# A nanobody against Cys-tRNA(Pro)/Cys-tRNA(Cys) deacylase

The target was the Cys-tRNA(Pro)/Cys-tRNA(Cys) deacylase from Pseudomonadota: MTPATKALERAGKAYRTIEVDDYQGAARQARLAEQLGVTMDAVFKTLVARLDDVDLAIAVVPIGRDLNLKALAALAGRKKAAMAQADEAQAATGYVLGGISPLGHRRRLPVFADESLRDHAQVFVSAGRRGLELALTPDDLVACSQARLGSLAR

The starting nanobody, numbered sequentially along its chain, was: QVQLQESGGGLVQAGGSLRLSCAKSGRGYVVFAMGWFRQAPGKEREFVAAIFADDGSTNYADSVKGRFTILRDKGMNTAYLQMNSLEPEDTAVYYCAAIMSTVGSKTARLFWGQGTQVTVSS

Every structure here was modelled, and every binding outcome was predicted rather than measured.

## Binder positions 32 and 99

The first trial scored F32Q, in CDR1, against the starting design, and its predicted binding was worse. Neither design could be placed reliably on the target, so no contact explained the difference.

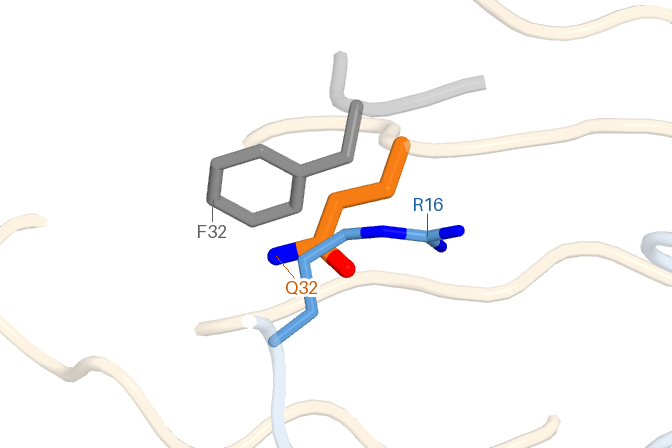
F32Q is shown near target R16, with the old side chain gray, the new one orange and target residues blue. Only one of the repeated predictions is pictured each time, with dashes for its possible hydrogen bonds; the text goes by what most predictions agree on, which may be fewer bonds.

Once I99M was made in CDR3, the binder was predicted to hold the target more loosely. The placement was again uncertain, and the starting design remained the parent.

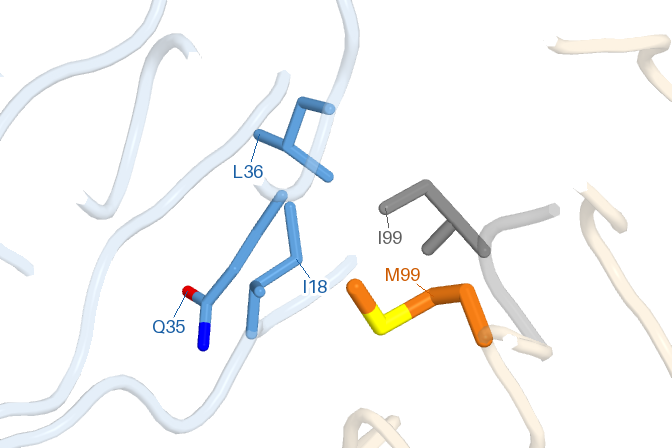
I99M is shown with target I18, Q35 and L36.

## The target backbone from Q35 to V38

For F52Y, in CDR2, predicted binding was higher. A credible complex now emerged, in which the tyrosine hydrogen-bonded to the backbone of target L36 and rested against V38. The added hydroxyl may have supplied an anchor, and this variant became the parent.

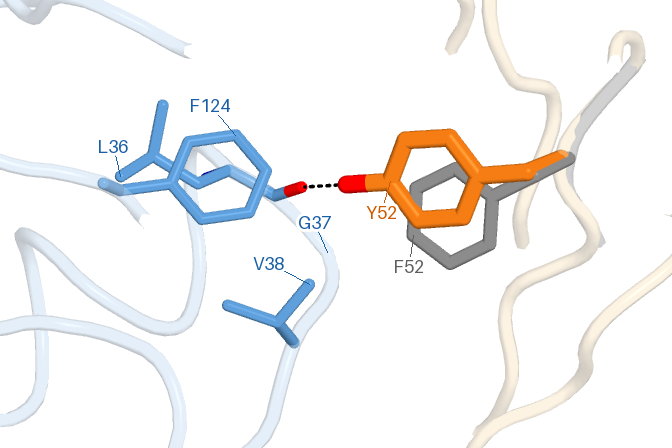
F52Y is shown with target L36, G37 and V38, the old binder laid onto the new pose.

With A33Q/A50Y applied, predicted binding was greatly enhanced. Binder A33 had made no lasting contact, and A50 had only grazed target G37. Now Q33 hydrogen-bonded to the target backbone at L36, while Y50 did so at Q35 and lay against Q35 and G37. Longer polar side chains apparently reached backbone groups that alanine could not.

Binder Y52 left target L36 and V38 to bond with the G37 backbone. In CDR3, R109 and L110 engaged target E19, while K106 lost a backbone hydrogen bond to T17. Both changes were carried forward, their separate shares unknown.

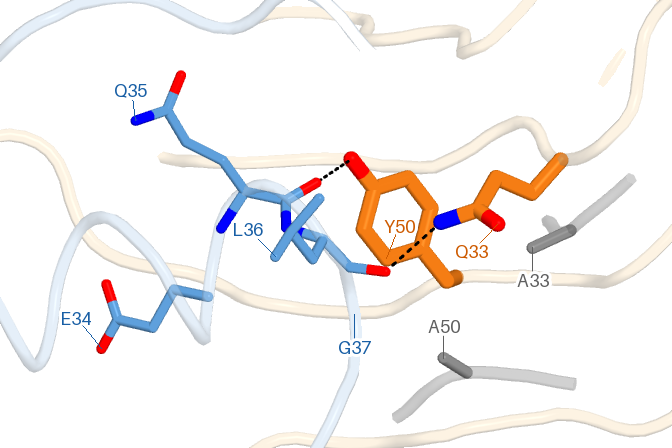
A33Q/A50Y is shown with target E34, Q35, L36 and G37.

## CDR3 along the target strand

Introducing K106Y/T107L brought a steep decline in predicted binding. Binder K106 had formed a salt bridge with target E9. Tyrosine kept the contact with Y15 and the backbone pairing with T17, but had no charge to offer. At binder position 107, a hydrogen bond to target T17 gave way to glancing contacts with T17, E19 and L132. Either polar loss could have mattered.

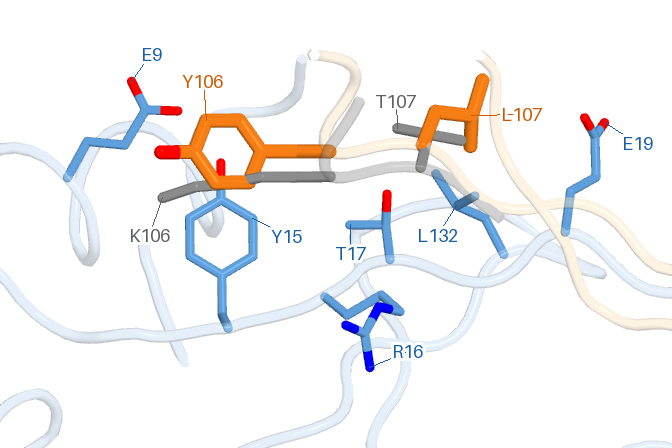
K106Y/T107L is shown with target E9, Y15, T17, E19 and L132.

K106Y/A108Y was scored against the same parent, and its modelled binding was judged far worse. Binder A108 had sat against target R16, pairing its backbone with T17 and E19. The variant had no dependable placement. A bulky ring may have crowded that pairing, although the lysine's charge was gone too.

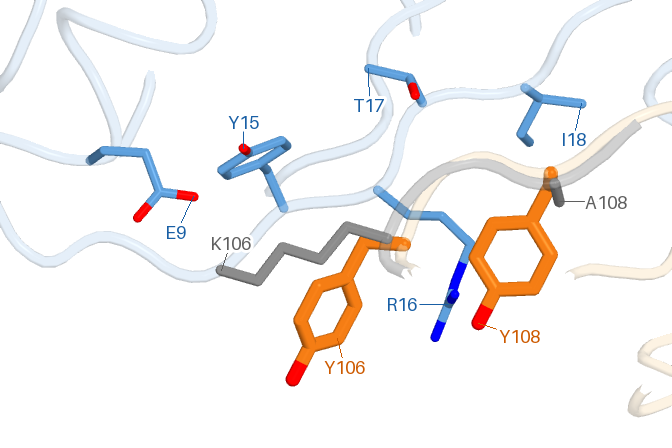
K106Y/A108Y, laid onto the parent's pose, is shown with target E9, Y15, R16 and T17.

Once Y52F/T107H was made, the binder was predicted to hold the target more tightly. Binder position 52 returned to phenylalanine, trading its hydrogen bond to the target G37 backbone for simple packing. Where T107 had bonded only to target T17, histidine bonded to both T17 and E19. Its longer reach plausibly helped, though neither change was tested alone here. The hydroxyl at position 52 seemed dispensable by now, and this variant became the parent.

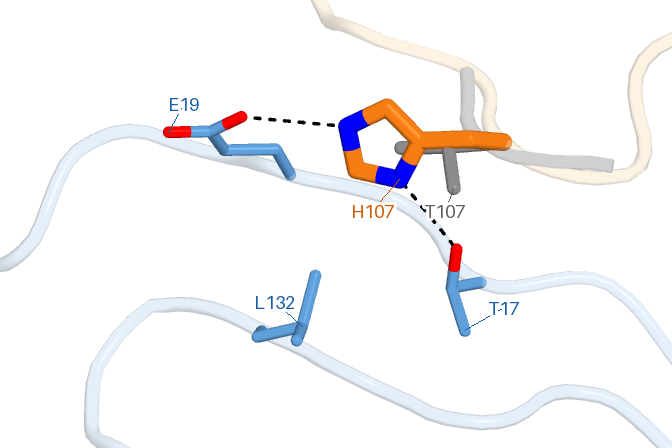
T107H is shown with target T17, E19 and L132.

For N59S/A108V, predicted binding was lower. In CDR2, serine lost the asparagine's faint contact with target G37 and V38. Valine kept the alanine's backbone pairing and R16 contact while adding target I18, and binder I99 gained L36. Extra packing thus did not guarantee improvement, and the contacts left the decline largely unexplained.

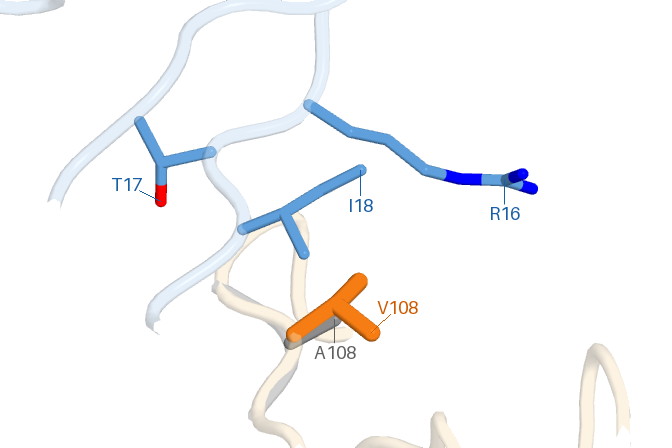
A108V is shown with target R16, T17 and I18.

With I99E/H107T applied, predicted binding was sharply reduced. Glutamate kept the isoleucine's contact with target I18 and added a salt bridge to R16, while threonine kept the T17 hydrogen bond but merely rested against E19.

The whole binder shifted. Its framework found new contacts, including a salt bridge from R45 to target E34, but E44 lost its bridge to target R31, F47 left E34, and Y50 lost its bond to the Q35 backbone. A charge beside hydrophobic I18 may have disturbed the fit.

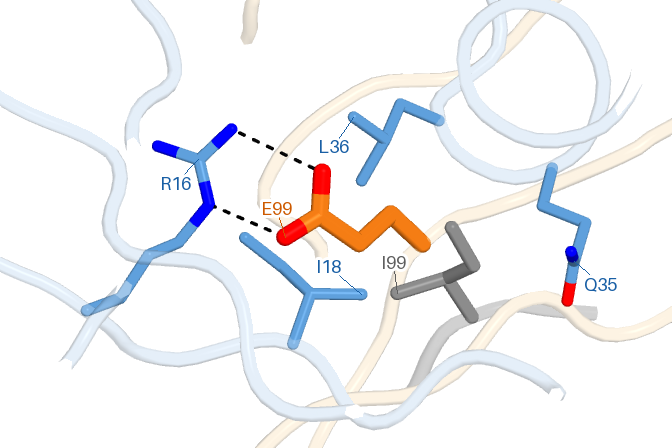
I99E is shown with target R16, I18, Q35 and L36.

Introducing K106D alone produced a large drop in predicted binding. The lysine had bridged to target E9 and leaned on Y15, whereas the aspartate variant could not be placed reliably. A short acidic side chain would probably repel E9 and cover less of Y15. Together with the tyrosine variants, this suggested a need for positive charge there.

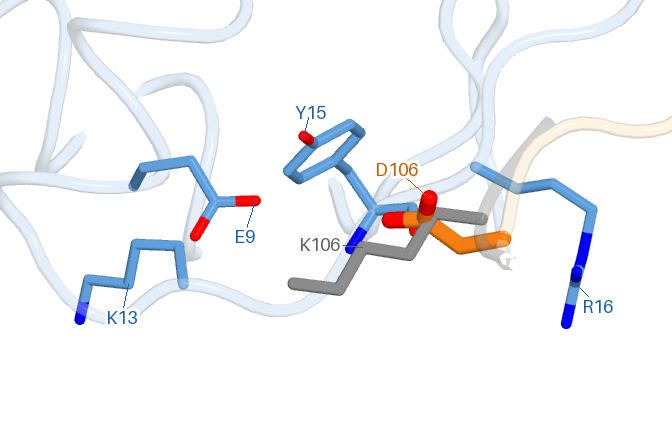
K106D, laid onto the parent's pose, is shown with target E9, K13, Y15 and R16.

## The side chains around target R16, V20 and L36

F32W/L110Y was compared with the parent, and its predicted binding was far worse. Binder F32 had lain against target R16, while L110 had paired its backbone with E19 and nestled against V20 and Q35. With larger side chains at both sites, no trustworthy complex emerged. Crowding at either was possible.

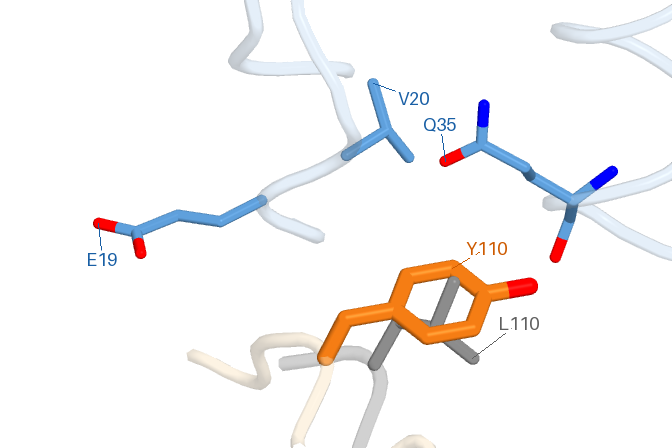
L110Y is shown with target E19, V20 and Q35.

Once F52W/I99K was made, the binder was expected to hold the target much more loosely. Binder F52 had covered target G37, and I99 had touched I18, but the variant's placement was uncertain. Tryptophan may have been too large, or lysine poorly suited to a site beside hydrophobic I18 and positive R16.

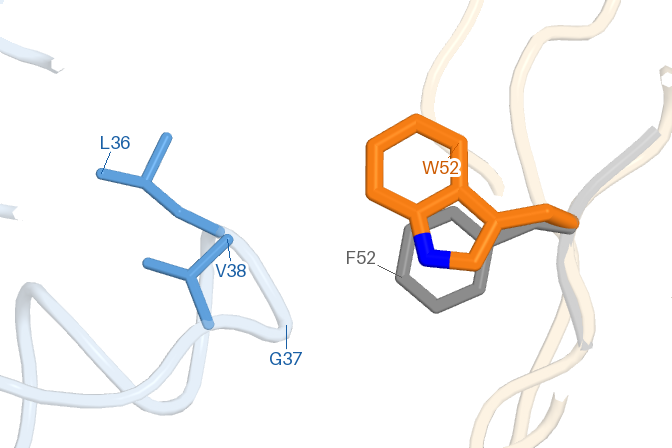
F52W, laid onto the parent's pose, is shown with target L36, G37 and V38.

For Q33L, predicted binding was far lower. Leucine is close to glutamine in size, but its side chain could not replace the hydrogen bond to the target L36 backbone, and the model no longer settled on a placement. This single change pointed to the amide as an important anchor.

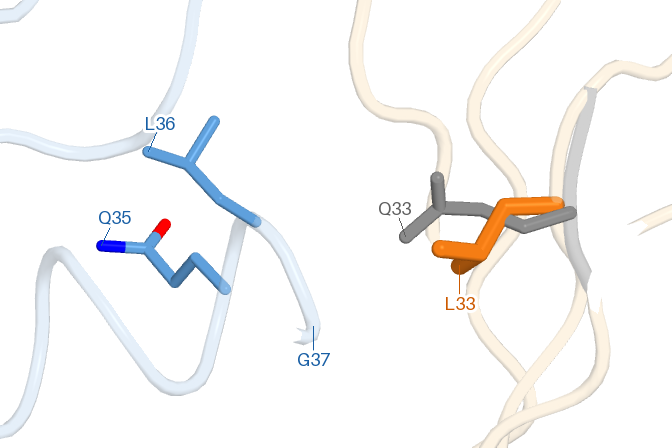
Q33L, laid onto the parent's pose, is shown with target Q35, L36 and G37.

With F32D/L110E applied, predicted binding was greatly reduced. Aspartate replaced the ring's packing against target R16 with a salt bridge. Glutamate retained the leucine's contacts and added hydrogen bonds to target Q35 and the D21 backbone. Binder E44 and R45 also gained hydrogen bonds, while A108 lost contact with target R16. The new bonds may not have repaid the cost of stripping water from the charges, especially with E110 near the target's acidic E19 and D21.

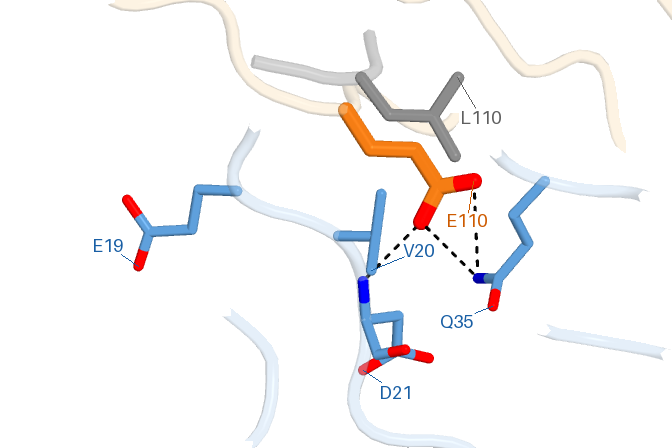
L110E is shown with target E19, V20, D21 and Q35.

Introducing K106Y/L110M led to a large decline in predicted binding. The parent had held target E9 through K106, and V20 and Q35 through L110, but the variant lacked a reliable placement. Every trial that removed this lysine had fared badly, so methionine's own effect remained unclear.

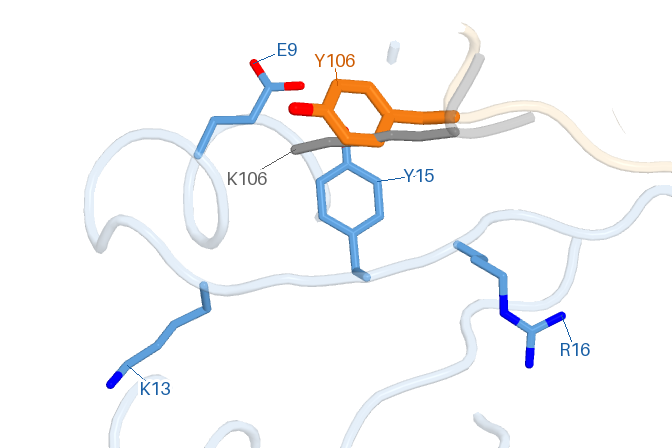
K106Y is shown with target E9, K13, Y15 and R16.

F32M/L110I was scored against the parent, and its computed binding was judged far worse. Methionine still touched target R16, and isoleucine kept the leucine's contacts with E19, V20 and Q35. Binder R45 gained a salt bridge to target D21, while A108 lost contact with R16. These modest differences did not explain so large a drop, though side-chain shape may have mattered.

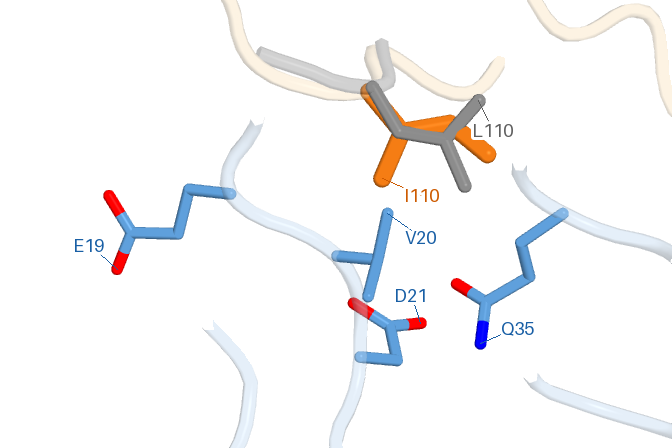
L110I is shown with target E19, V20, D21 and Q35.

## The whole interface

The best design came from the seventh trial and carried A33Q/A50Y/T107H, with position 52 back at phenylalanine. Its interface was modelled with confidence, and its predicted binding was far better than that of the starting design.

Its sequence was: QVQLQESGGGLVQAGGSLRLSCAKSGRGYVVFQMGWFRQAPGKEREFVAYIFADDGSTNYADSVKGRFTILRDKGMNTAYLQMNSLEPEDTAVYYCAAIMSTVGSKHARLFWGQGTQVTVSS

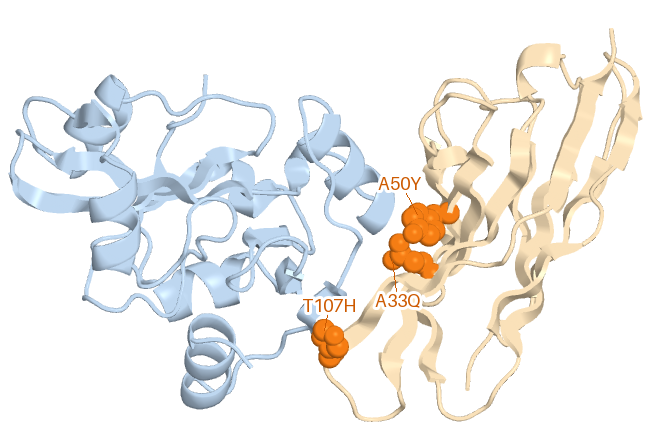
The final complex is shown with the target pale blue, the binder pale orange and the side chains that differ from the start as orange spheres.

The predictions favored a binder whose CDR3 backbone paired with target T17 and E19. Along that stretch, they favored positively charged K106 facing target E9, polar H107 reaching T17 and E19, a small A108, and L110 against V20 and Q35. They also favored long hydrogen-bonding side chains, Q33 and Y50, for the target backbone at L36 and Q35.

Around these anchors, the preferred design placed hydrophobic F32, F52 and I99 against target R16, G37 and I18, respectively. Its framework contributed as well, with F37 and F47 against target E34, E44 bridging to R31, and W112 bonding to D21.

The clearest things to avoid were an acid at binder position 106 and a nonpolar replacement for Q33. Paired changes also argued, less directly, against extra bulk at positions 32, 108 and 110, tryptophan at 52, and charges at 32, 99 and 110, even where these added salt bridges or hydrogen bonds.